# Editing a minibinder against MsrA

How can a small helical protein fit a surface where aromatic rings lie among charged side chains and polar loops? The rings offer nonpolar area to cover, but any polar group buried with them needs a partner to replace the water it loses. This site on peptide methionine sulfoxide reductase MsrA, from Mycoplasmatota, poses that problem for a 74-residue minibinder.

Target: MKKEIFVAGGCFWGVEAYFSRIKGIESTAVYYINGGYEGVSYKDVCQISNHVEAVKLVYDDTIINERELFYLYLQIVDPYSLNKQGNDIGTQYRIGIYTNDPLTLNEFKTINNDFIAQTSKNNHIELLPVTDQTRAEEYHQKYLQKNPSGYCHINIFSIPDKYLKDEYK

Starting design: MRLRGLPRRRRRRIIRRLLRIIVRRYLREGINPFGSGQMQDRLFIMISDMFDIEEEEAFEAFEEFLRIYRELRQ

Co-folded model of the target and the binder:
Amino acid sequence: MKKEIFVAGGCFWGVEAYFSRIKGIESTAVYYINGGYEGVSYKDVCQISNHVEAVKLVYDDTIINERELFYLYLQIVDPYSLNKQGNDIGTQYRIGIYTNDPLTLNEFKTINNDFIAQTSKNNHIELLPVTDQTRAEEYHQKYLQKNPSGYCHINIFSIPDKYLKDEYK
Amino acid sequence: MRLRGLPRRRRRRIIRRLLRIIVRRYLREGINPFGSGQMQDRLFIMISDMFDIEEEEAFEAFEEFLRIYRELRQ
Repeated sequence: MKKEIFVAGGCFWGVEAYFSRIKGIESTAVYYINGGYEGVSYKDVCQISNHVEAVKLVYDDTIINERELFYLYLQIVDPYSLNKQGNDIGTQYRIGIYTNDPLTLNEFKTINNDFIAQTSKNNHIELLPVTDQTRAEEYHQKYLQKNPSGYCHINIFSIPDKYLKDEYK
Repeated sequence: MRLRGLPRRRRRRIIRRLLRIIVRRYLREGINPFGSGQMQDRLFIMISDMFDIEEEEAFEAFEEFLRIYRELRQ
């Protein structure tokens, strides 16, 4: 079954590049979400709005499941950092997994609760519905594919071979 | 500076010349625009405000800044 989630983990250029390389991810697009209104611009997100930079993922749950997605997500985010990922500082860089499918949202909440129990430590991963979404400007879409030497806060080459799409092996 | 009334080719030439000056200041002061998302956000805002240009042109100028920075960084 095809499912749709948004993932946030710092600058969405690197997050999009990372997830686009994973088996079972059929499409990616970068968005501004959960800031209280739609139609927000990059300039406004940088200055005055509280929207989060997020990547919309469409995945096939017969190829990759929510536990695997959460595991791979943890490889690129610091779950204990608030409004900051590495040197990406600001509320637009807060972390989370978002969907309006209540079964899928509850599955990620269960997975995160298991993670909290295993580590005995709360984290800052938002697990919420999507209350607003604005597709980011075309300049930002697939940025690292278009600009391979562009800024990236994470190692997009860290995906284990088991999860890496064949075209990247 | 007011660039709206100029042909696009002339605006781009003026912007590029000014961007080179700013890039040289960044290099002299050790400011790395590739150092964080916050640094790039601030740079985009500065470029957008400085030239008072439409969003698409602001993105072009931002990319040109980064290109010039890479060229002049030795």

Every structure, and every gain, loss or neutral effect, is computed rather than measured. Each mutant is made from, and compared with, the best design so far. Edits always name binder residues.

## F44L

Once F44L is introduced, the design is predicted to bind far more weakly. In helix 2, the binder's F44 rests against target Y42, whereas the leucine mutant cannot be placed reliably on the target. A smaller, branched side chain probably cannot replace the contact between rings. F44 stays.

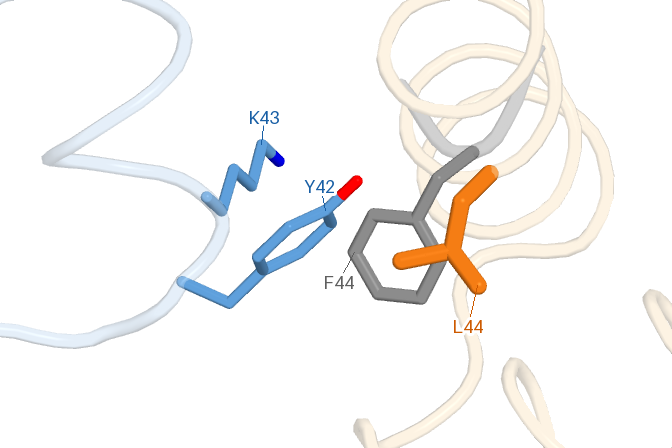
F44L beside target Y42 and K43, with the old side chain gray, the new one orange and target residues blue. Only one of the repeated predictions is pictured each time, with dashes for its possible hydrogen bonds; only those that persist from model to model count as bonds in the text.

## G37A

G37A is annotated as enhancing predicted affinity. This helix 2 glycine hydrogen-bonds through its backbone to target D88, Y93 and Y151. Alanine keeps only the D88 bond but nestles against target C11, D88, Y93 and Y151. Its methyl group plausibly fills a small hollow and steadies the helix. The edit is carried forward.

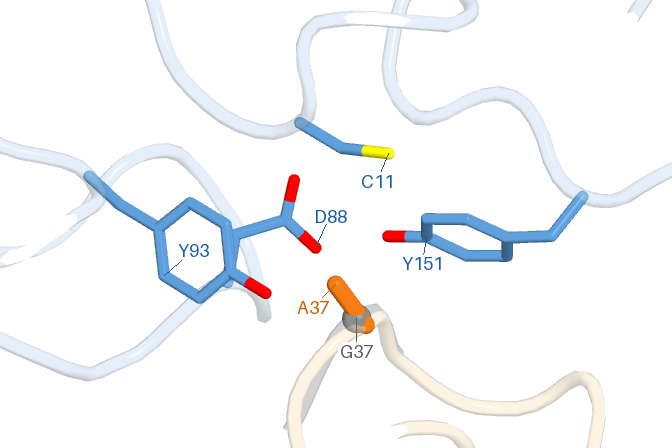
G37A among target C11, D88, Y93 and Y151.

## A37G/S48L

A37G/S48L is flagged for a predicted affinity loss. Glycine gives up alanine's packing, and leucine, further along helix 2, trades serine's hydrogen bond to target K43 for simple contact. The salt bridge from binder D49 to that lysine also disappears, as does binder G35's bond to target N87. Either edit could be responsible, and neither is kept.

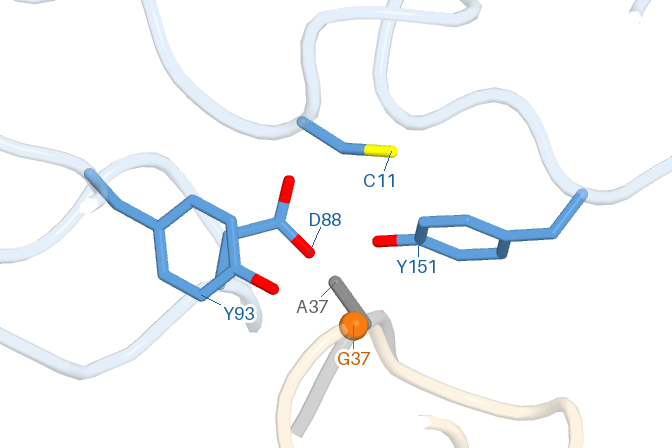
A37G among target C11, D88, Y93 and Y151.

## F34N/E63V

The modeled complex suggests that F34N/E63V tightens binding. Binder loop position 34 only grazes target Y151, before and after. In helix 3, valine gives up glutamate's hydrogen bonds to target Y139 and Y143, while binder E55 gains one to Y139 and stops pressing against the like-charged target E137. Binder A37 also gains a backbone bond to target Y151. This rearrangement may explain the gain, though neither edit can be credited alone. Both are kept.

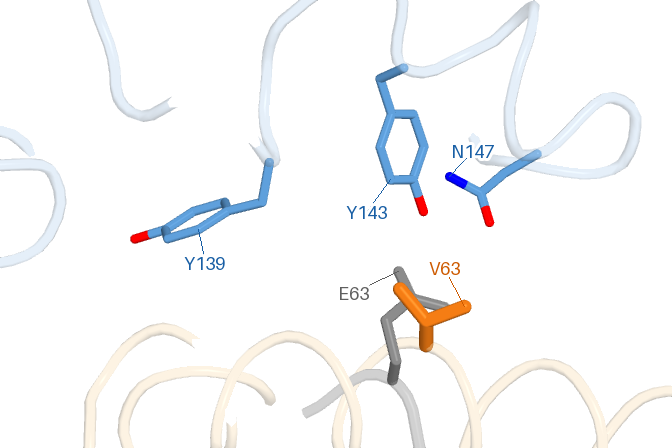
E63V near target Y139, Y143 and N147.

## I45G

With I45G in place, predicted binding becomes far weaker. The helix 2 isoleucine lies against target K43, while glycine holds no lasting contact. Binder F44 and S48 also lose hold of that lysine, and binder D41 no longer packs against target Y42. Glycine probably both removes support and makes the helix more flexible. I45 stays.

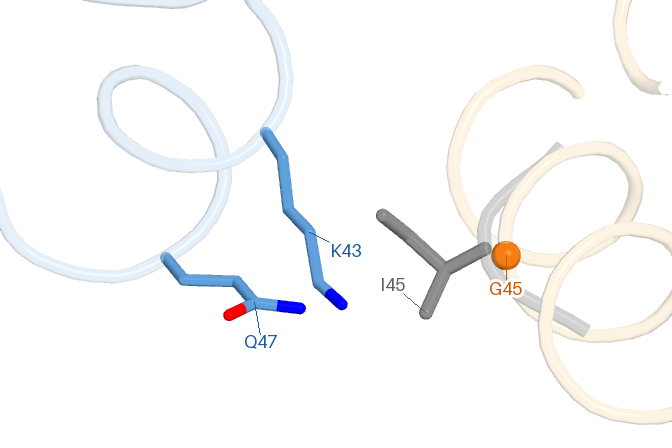
I45G near target K43 and Q47.

## I45L

The computed annotation for I45L is roughly affinity-neutral. Leucine maintains the contact with target K43 and also reaches Q47. Taken with the glycine result, this suggests that nonpolar bulk or helix stability matters more here than exact shape. With no clear gain, I45 is retained.

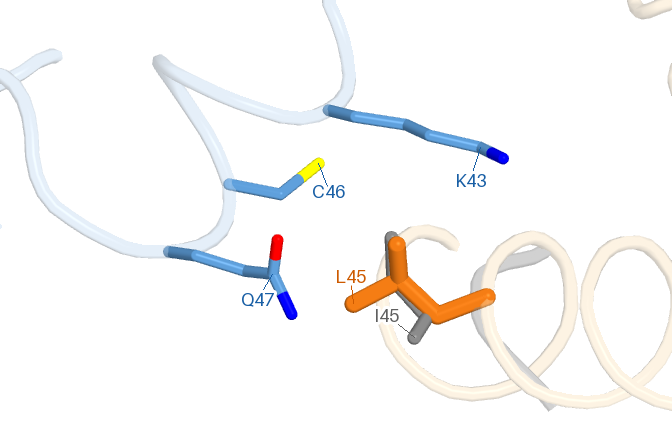
I45L near target K43, C46 and Q47.

## N34L

The flag on N34L is a predicted loss of affinity. Both side chains merely brush target Y151, so direct contact does not explain it. Elsewhere, binder A37 loses its backbone bond to target Y151 and binder F44 leaves target K43, although binder I45 gains contact with target C46. Asparagine may favor a more suitable loop shape, and it stays.

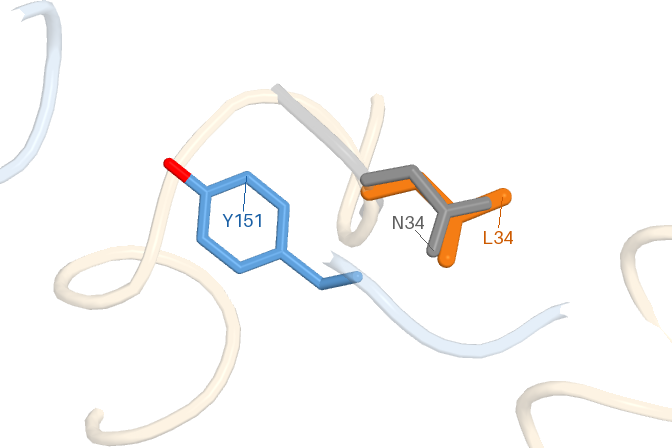
N34L beside target Y151.

## S48E

In the modeled complex, S48E loosens binding. Serine's hydrogen bond to target K43 becomes a salt bridge, but binder F44 loses contact with that lysine. An exposed charge pair often barely repays the cost of shedding water and ordering long side chains. A preference for a small residue would also fit the earlier leucine-containing mutant. S48 stays.

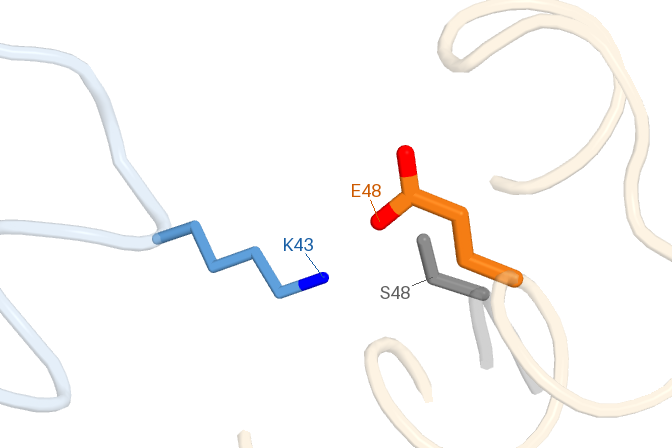
S48E beside target K43.

## F59I

Once F59I is made, the design is expected to be a far weaker binder. From helix 3, the binder's F59 sits against target W13, Y139, H140 and Y143. With isoleucine, no trustworthy binding arrangement emerges. This aromatic cluster seems to need a broad, flat ring, beyond hydrophobicity alone. F59 is retained.

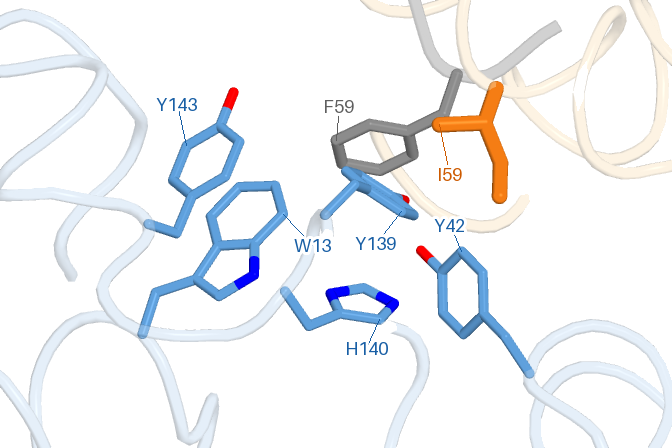
F59I among target W13, Y42, Y139, H140 and Y143.

## Q38N

Q38N is annotated as affinity-enhancing in the prediction. The helix 2 glutamine only skims target I89 and Y93, whereas asparagine hydrogen-bonds to the backbone of I89. Being one methylene shorter, it probably positions the same amide better and has less freedom to lose. The edit is carried forward.

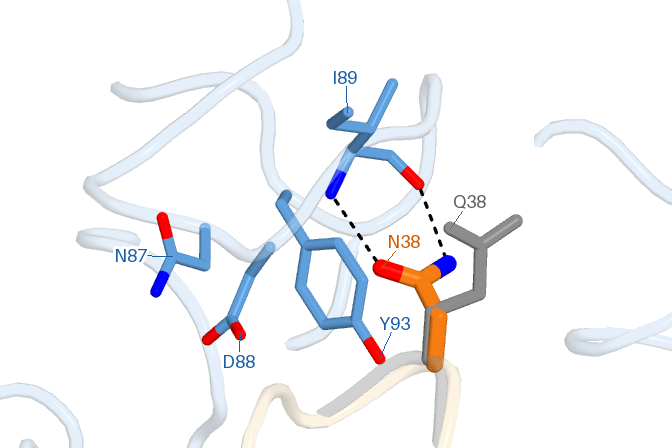
Q38N near target N87, D88, I89 and Y93.

## G35Y

G35Y is flagged for a predicted affinity gain. The loop glycine offers target N87 only a backbone hydrogen bond. Tyrosine preserves it and adds both packing and a side-chain hydrogen bond to the same residue. The benefit likely comes from building on an existing contact without disturbing it. Y35 joins the best design so far.

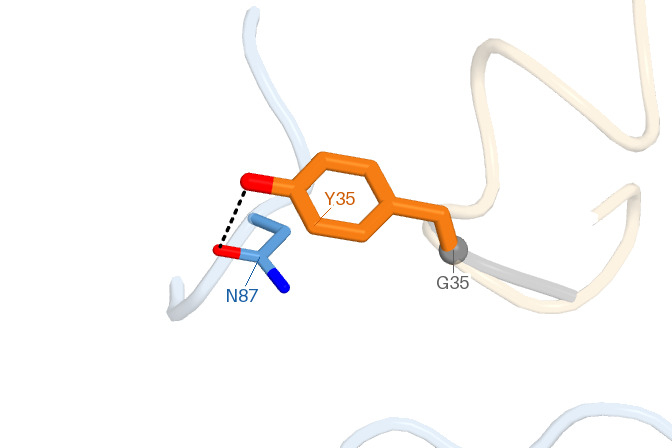
G35Y beside target N87.

## R70Q

The model suggests that R70Q leaves binding about the same. The helix 3 arginine touches target S149, and glutamine finds no stable partner. That contact therefore appears to contribute little. The edit is not adopted.

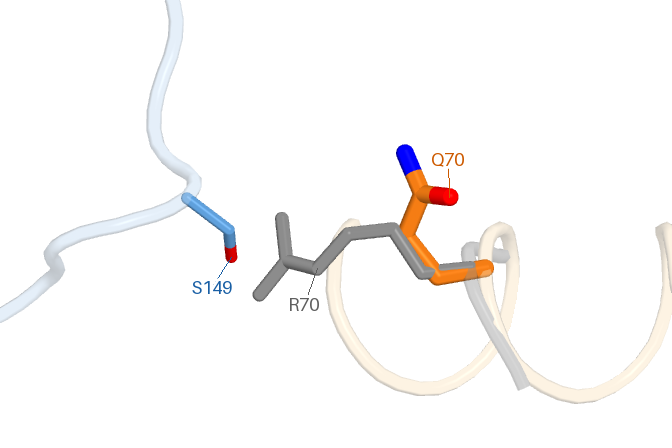
R70Q beside target S149.

## D41R/R70L

After D41R/R70L, the design becomes a weaker binder in the prediction. In helix 2, the binder's D41 hydrogen-bonds to target Y42 and Y93. Arginine keeps the Y42 bond and forms a salt bridge with target E53, but loses the Y93 bond. Leucine at binder position 70 hardly reaches target S149. Since R70Q loses that contact harmlessly, the bulky new arginine is the likelier cause, although it is not tested alone. Both edits are dropped.

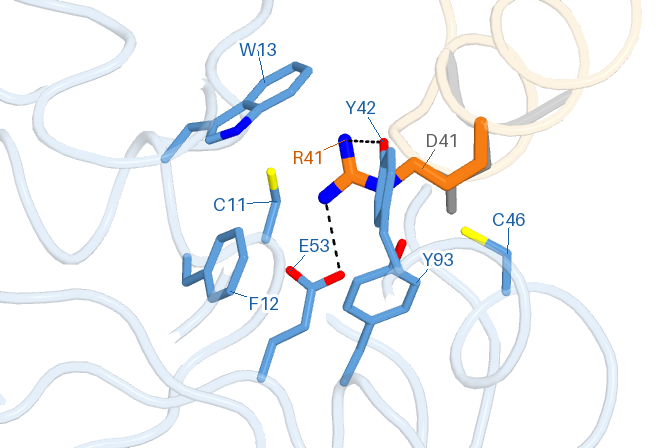
D41R among target residues including Y42, C46, E53 and Y93.

## F59Q

The computed annotation for F59Q is strongly affinity-reducing. Of the target's aromatic cluster, glutamine contacts only Y139. Binder E55 loses its hydrogen bond to that tyrosine, and binder F44 loses contact with target K43. Polar and aliphatic replacements both fare badly, which points to the ring itself. F59 stays.

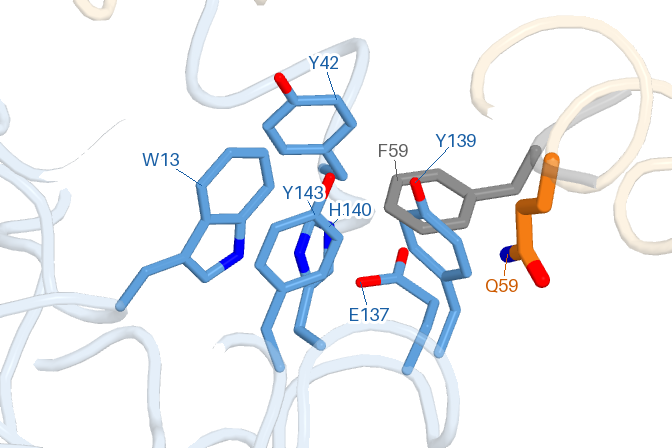
F59Q among target residues including W13, Y139, H140 and Y143.

## Q40R

Q40R draws a flag for lower predicted affinity. The helix 2 glutamine lies against target W13 and Y151, and arginine keeps only W13. Binder A37 also loses its contact with target C11 and its backbone bond to Y151, though binder F59 now reaches target Y42. The longer, charged side chain may disturb the close fit around the alanine. Q40 is retained.

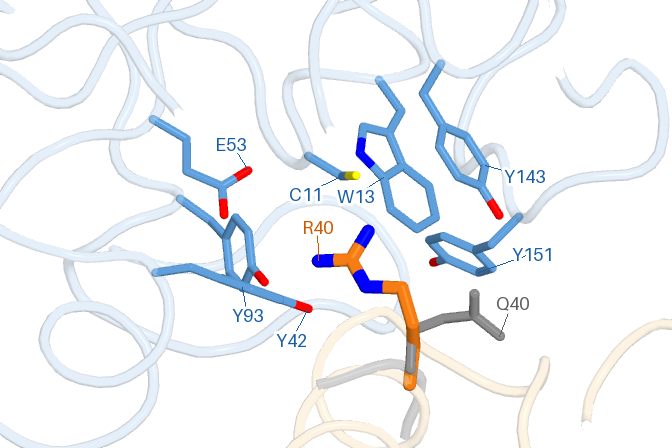
Q40R among target residues including C11, W13, Y42 and Y151.

## N38Y

The modeled complex indicates that N38Y loosens binding. Asparagine's hydrogen bond to the backbone of target I89 disappears, and tyrosine settles on no replacement. As with glutamine, a longer side chain seems poorly matched to this nearby backbone group. N38 stays.

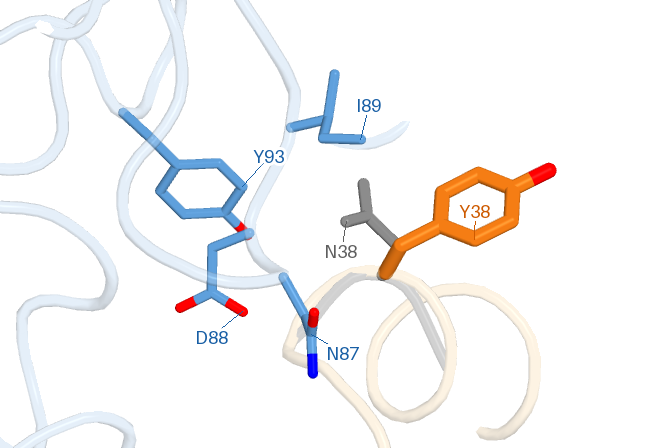
N38Y near target N87, D88, I89 and Y93.

## The final design

The best design overall is the G35Y mutant, which carries F34N/G35Y/G37A/Q38N/E63V. It is predicted to bind far better than the starting design, and its interface is modeled with confidence.

Final sequence: MRLRGLPRRRRRRIIRRLLRIIVRRYLREGINPNYSANMQDRLFIMISDMFDIEEEEAFEAFVEFLRIYRELRQ

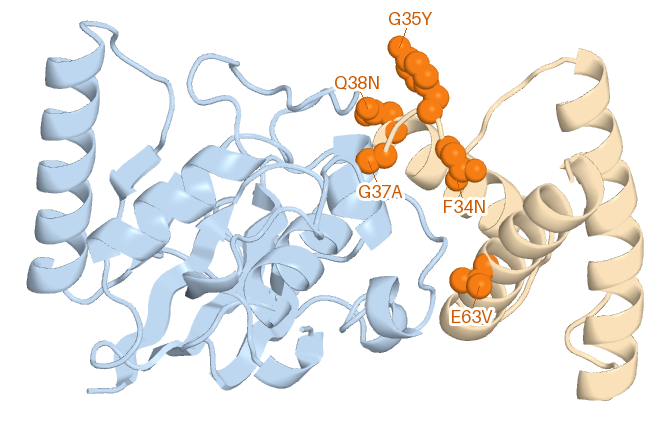
The final complex, with the target pale blue, the binder pale orange and side chains that differ from the start as orange spheres.

## What this target wants from a binder

The predictions favor aromatic anchors: binder F59 against target W13, Y139, H140 and Y143, and binder F44 against target Y42 and K43. Nearby, binder position 45 needs a substantial side chain, with isoleucine and leucine about equal, and position 48 does best with a small serine bonding to target K43.

Facing the target's loops, the predictions favor a close fit: binder A37 beside target C11, the short amide of binder N38 at the backbone of target I89, and binder Y35 on target N87. They also support keeping the binder's Q40 and, less certainly, D41. Binder N34 and V63 are favored as a pair, while position 70 seems to matter little.

The changes to avoid, according to the predictions, are nonaromatic replacements of the binder's anchors, glycine at 45, leucine at 34, a large ring at 38, and long charged side chains at 40, 48 and probably 41, even where they offer a new salt bridge.